Designing a minibinder against an HPr family phosphocarrier protein

Target, an HPr family phosphocarrier protein: MLETTAVITLDTIQRVKNFVEVVTKYDEEITIKSHRYEVNAKSIMAIFSLNLLEPINVCLYCDDSSVVKRFVDDMKGFEKI

Starting binder: YEELRKALQEIKEEYVKIVKETVDDAKKRDRKFKPLDKRMLAVVSKVLDSGSKEGERIVAAAAQELHIEFVKIMEEAENQ

All structures and outcomes here are a model's predictions, and none has been verified by measurement.

1. Problem: In the binder's second helix, L41 touches target V20 and I44, and L48 touches target I13, Q14 and K17. V71, in its third helix, has no steady contact. What do L41Y, L48E and V71R do together? Solution: They are predicted to be deleterious and are dropped. Y41 hydrogen-bonds to target E21 and E48 pairs with target K17, but these polar gains may not repay the lost hydrophobic contacts.

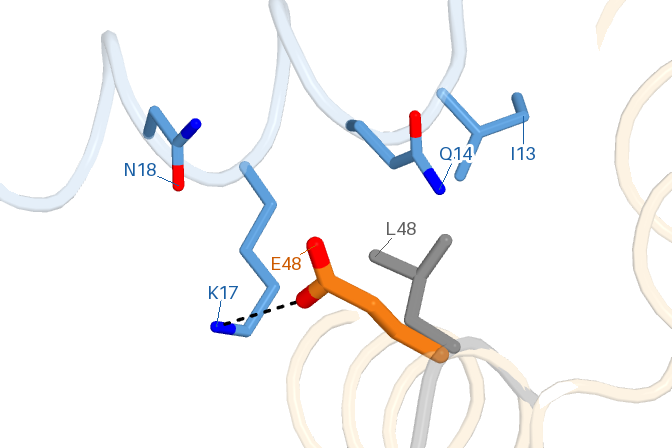
L48E beside target I13, Q14, K17 and N18, with the old side chain gray, the new one orange and target residues blue. Here and below, any dashes link polar atoms that lie close in one sampled model; the text goes by what most predictions agree on, which may be fewer bonds.

2. Problem: Binder R5, in the first helix, makes no lasting target contact. Does R5K matter? Solution: It is predicted to be neutral, so R5 stays. Lysine keeps the positive charge and likewise finds no partner.

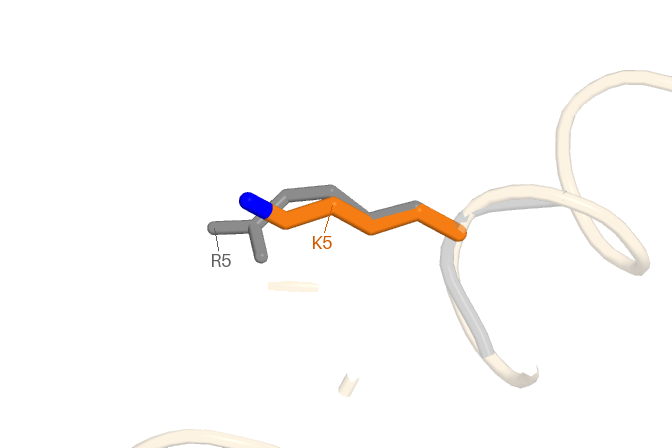
R5K, with no target residue close enough to draw.

3. Problem: Binder S45, in the second helix, grazes target K17. What does S45D bring? Solution: The predicted effect is neutral, and serine remains. D45 forms a salt bridge with K17, perhaps offset by repulsion from nearby target E21.

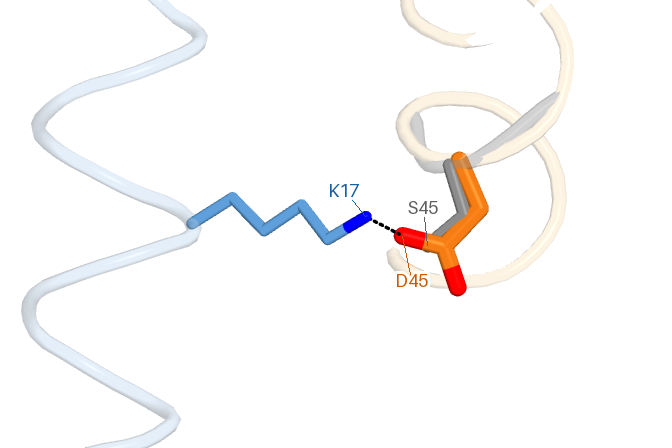
S45D beside target K17.

4. Problem: Along the binder's second helix, D30 touches target N40, D37 hydrogen-bonds to target S43 and the backbone of I44 and M45, and L48 meets target I13, Q14 and K17. How do D30Q, D37Q and L48Q fare? Solution: They are predicted to destabilize the complex greatly and are discarded. Q37 bonds to the backbone of target K42 and I44, losing the S43 and M45 bonds, and Q48 leaves target I13. A short, charged aspartate probably suits the backbone amides at this target helix's start, though the round does not isolate it.

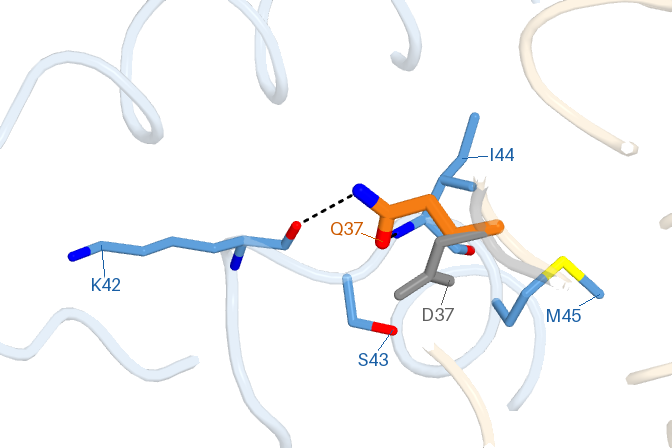
D37Q beside target K42, S43, I44 and M45.

5. Problem: Binder F33, in the second helix, rests against target M45 and A46. What follows from F33D? Solution: A weaker binder is expected, so F33 stays. Aspartate only brushes target S43 and M45, and binder H67 loses its backbone bond to target F48. A small charged group likely covers this nonpolar patch poorly.

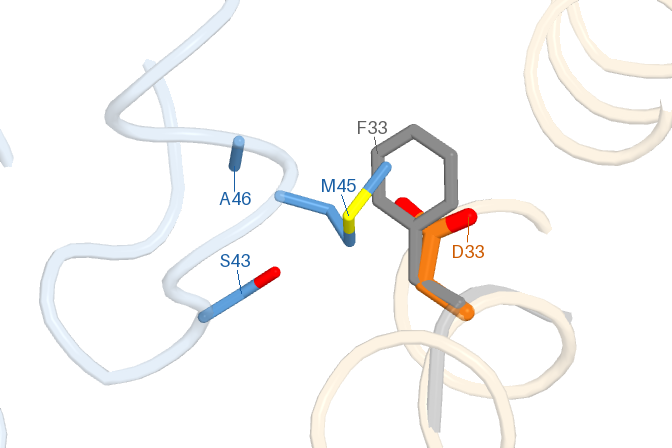
F33D beside target S43, M45 and A46.

6. Problem: Binder F70, in the third helix, lies against target Y37 and S49. What about F70Y? Solution: The change is predicted to be neutral and is not kept. Tyrosine meets the same residues, suggesting that its hydroxyl adds little.

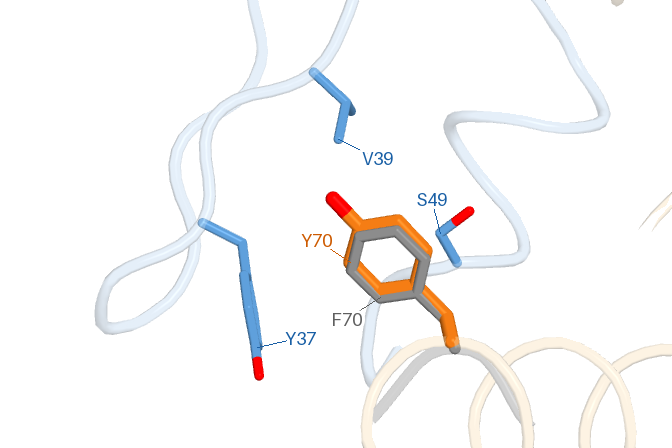
F70Y beside target Y37, V39 and S49.

7. Problem: Binder V44, in the second helix, touches target I13 and K17, while its neighbor S45 grazes K17. Binder A63, in the third helix, meets target F48. What comes of V44I, S45D and A63P? Solution: They are predicted to stabilize the complex, giving a new best design so far. Binder I44 additionally reaches target F48, P63 adds target I13, and D45 pairs with K17, although binder L48 loses I13 and K17. Since S45D alone appears neutral, fuller hydrophobic packing is a plausible explanation, but no single change can claim the credit.

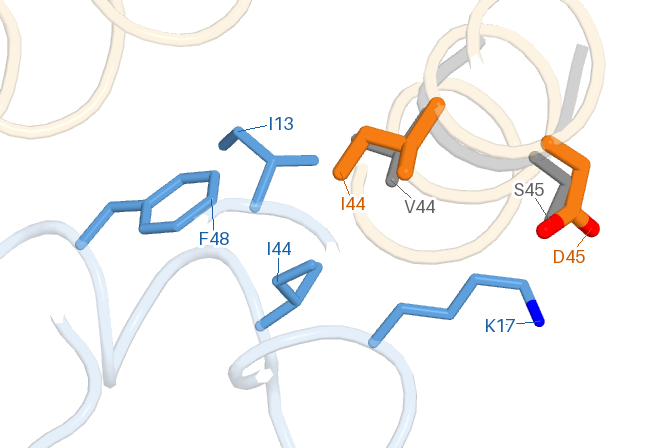
V44I and S45D beside target I13, K17, I44 and F48.

8. Problem: Binder G55, in the third helix, has no steady target contact. What happens with G55A? Solution: It is predicted to be strongly deleterious, so glycine stays. The variant cannot be placed reliably on the target. There may be no room for a methyl group within the binder, but the contacts cannot tell us.

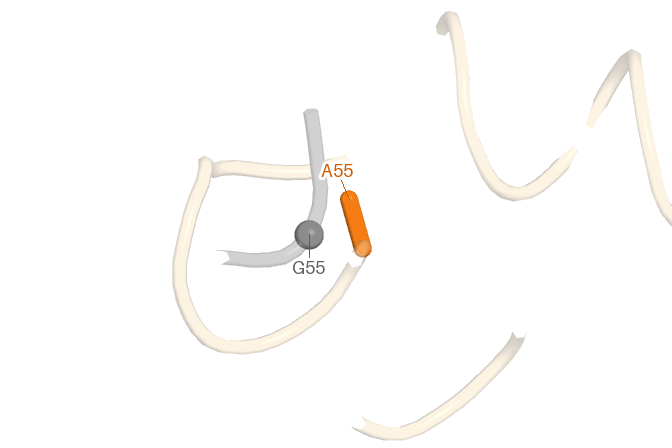
G55A laid onto the earlier design's pose, with no target residue close enough to draw.

9. Problem: Binder Y15, in the first helix, touches target M45 and hydrogen-bonds to target S49. Binder F33 covers target M45 and A46, and binder P63 meets target I13 and F48. How do Y15N, F33W and P63A compare? Solution: The trio is expected to bind more weakly than the best design so far and is set aside. W33 keeps both partners, but N15 loses the S49 bond and A63 loses I13. Either shortfall could contribute.

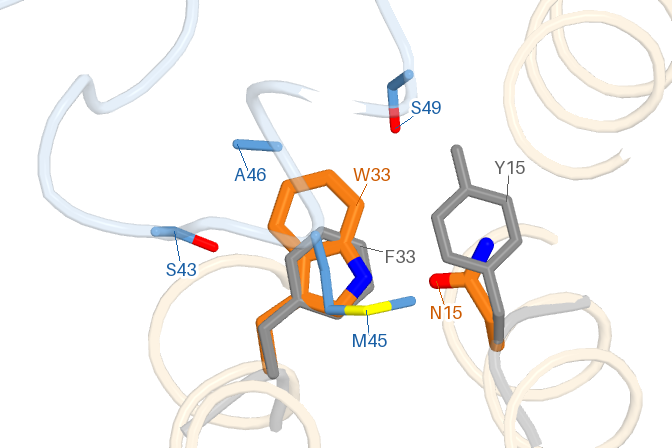
F33W and Y15N beside target S43, M45, A46 and S49.

10. Problem: Binder R39, in the second helix, has no regular partner on the target. Does R39K make a difference? Solution: It is predicted to be deleterious, and arginine is retained. K39 has no steady partner either, so the contacts leave this unexplained.

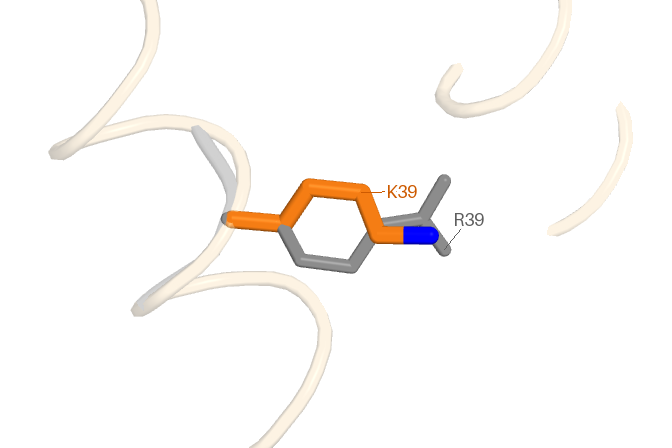
R39K, with no target residue near enough to show.

11. Problem: Binder V59, in the third helix, sits against target I13. What does V59M do? Solution: A far weaker binder is expected, and valine stays. No trustworthy bound arrangement emerges, so the new contacts are unknown. The longer methionine may crowd a snug site.

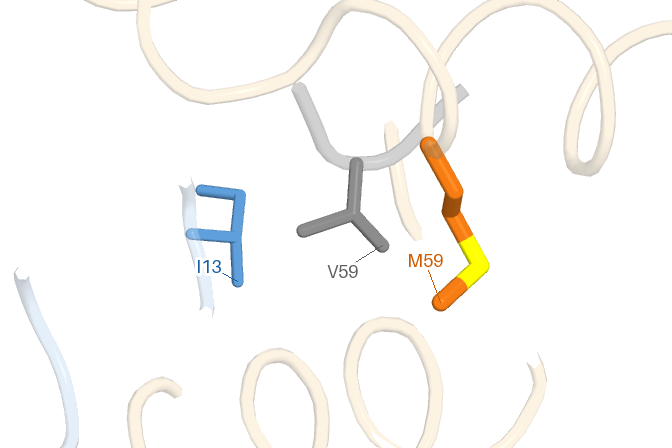
V59M laid onto the earlier design's pose, beside target I13.

12. Problem: Binder L41 touches target I44. In the binder's third helix, H67 hydrogen-bonds to the backbone of target F48, S49 and N51, and V71 skims target Y37. What results from L41M, H67N and V71S? Solution: They are predicted to destabilize the complex and are dropped. M41 gains target V20, but N67 loses the N51 bond and S71 makes no steady contact. Histidine may fit this target loop better, though it is not tested alone.

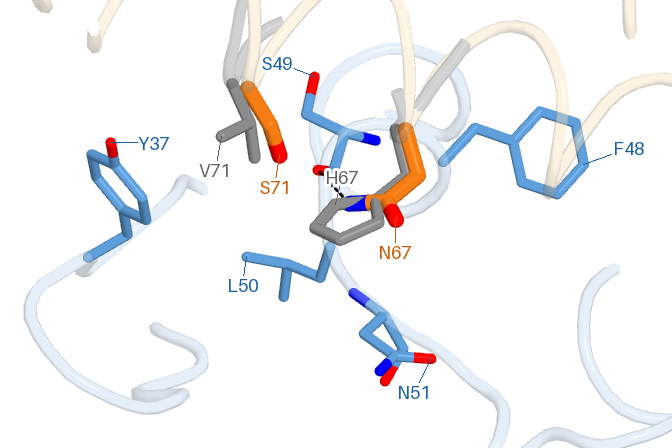
H67N and V71S beside target Y37, F48, S49, L50 and N51.

13. Problem: Binder L41 touches target I44. In the binder's third helix, Q64 brushes target N51 and L53, and E78 forms a salt bridge with target R36. What of L41I, Q64H and E78R? Solution: The set is predicted to be deleterious and is not adopted. I41 keeps its partner, H64 has none, and R78 lies beside R36. Repulsion between these arginines may contribute, even though binder E75 takes over the salt bridge.

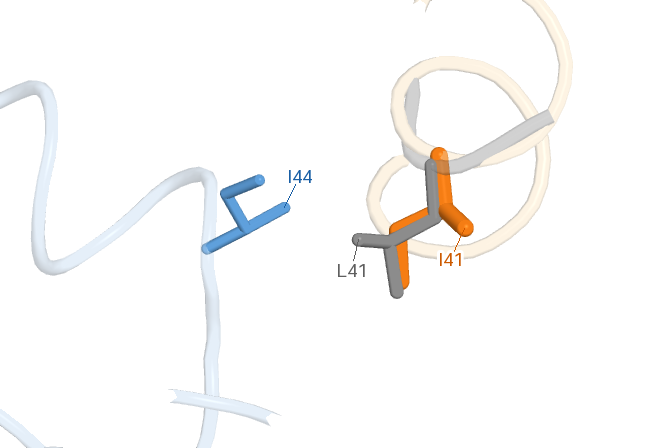
L41I beside target I44.

14. Problem: Binder F33 covers target M45 and A46. Binder P63 and L66, in the third helix, meet target F48, with P63 also reaching target I13. How do F33L, P63A and L66I fare? Solution: Weaker binding is expected, so the best design so far stands. I66 gains M45, but L33 loses A46 and A63 loses I13. The smaller side chains probably cover less nonpolar surface.

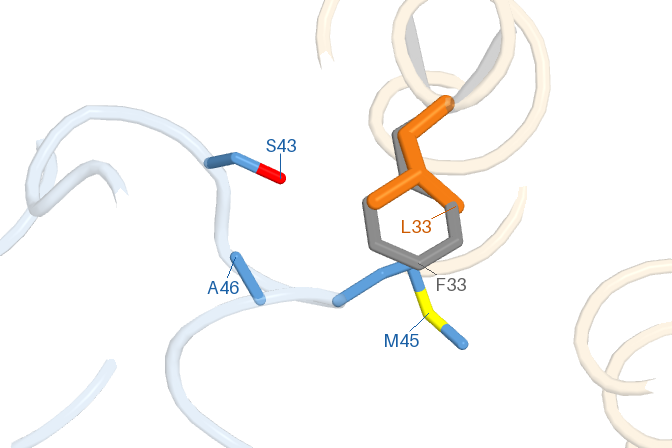
F33L beside target S43, M45 and A46.

15. Problem: Binder Y1, in the loop that starts the chain, makes no steady target contact. What is the effect of Y1S? Solution: It is predicted to be beneficial and is carried forward. Serine makes no lasting contact either, so the interface offers no explanation.

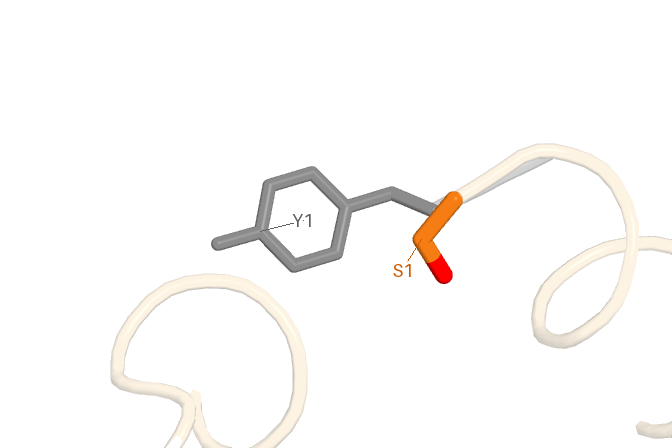
Y1S, with no target residue close enough to draw.

16. Problem: Binder D30 touches target N40, binder L48 meets target Q14, and binder F70 lies against target Y37 and S49. What do D30E, L48H and F70E yield? Solution: They are predicted to destabilize the complex and are rejected. E30 gains a hydrogen bond to N40, but H48 only skims Q14 and E70 loses Y37. Binder I44 also loses target K17 and F48, and binder H67 its backbone bond to F48. These losses plausibly outweigh the new bond.

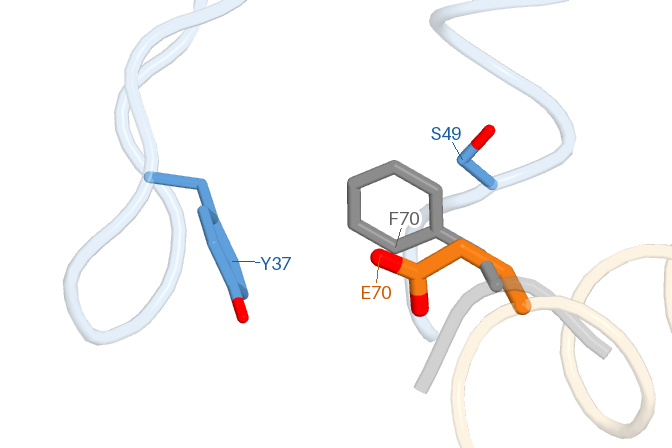
F70E beside target Y37 and S49.

The best design overall carries Y1S, V44I, S45D and A63P. Its interface is modelled with confidence, and it is expected to be a much stronger binder than the starting design.

Final binder: SEELRKALQEIKEEYVKIVKETVDDAKKRDRKFKPLDKRMLAVIDKVLDSGSKEGERIVAAAPQELHIEFVKIMEEAENQ

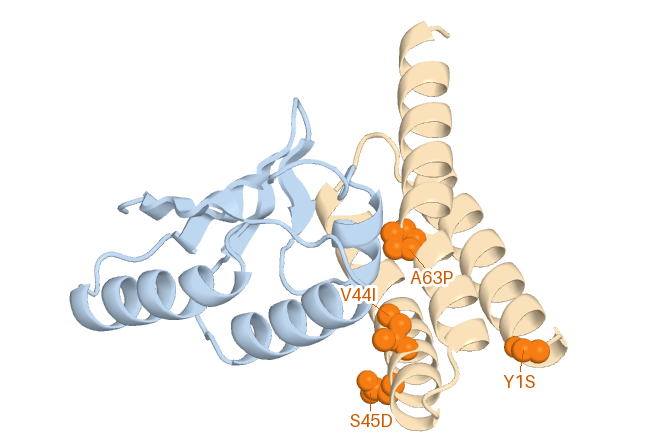
The final complex, with the target pale blue, the binder pale orange and side chains that differ from the start as orange spheres.

The predictions favor hydrophobic cover for target I13, I44, M45 and F48. The binder supplies it with an aromatic ring at 33 and the nonpolar side chains of M40, L41, I44, V59, P63 and L66. Around this core, they favor binder aspartate at 37 for target S43 and the adjoining backbone, tyrosine at 15 for target S49, histidine at 67 for the backbone around target N51, an aromatic ring at 70 for target Y37, and an acid facing target R36. Most of these preferences are inferred from grouped changes.

The predictions argue against aspartate at binder position 33, alanine at 55 and methionine at 59, and suggest caution in trading hydrophobic contact for new polar bonds. They also prefer binder S1 and R39, a reminder that positions without steady target contact can still matter.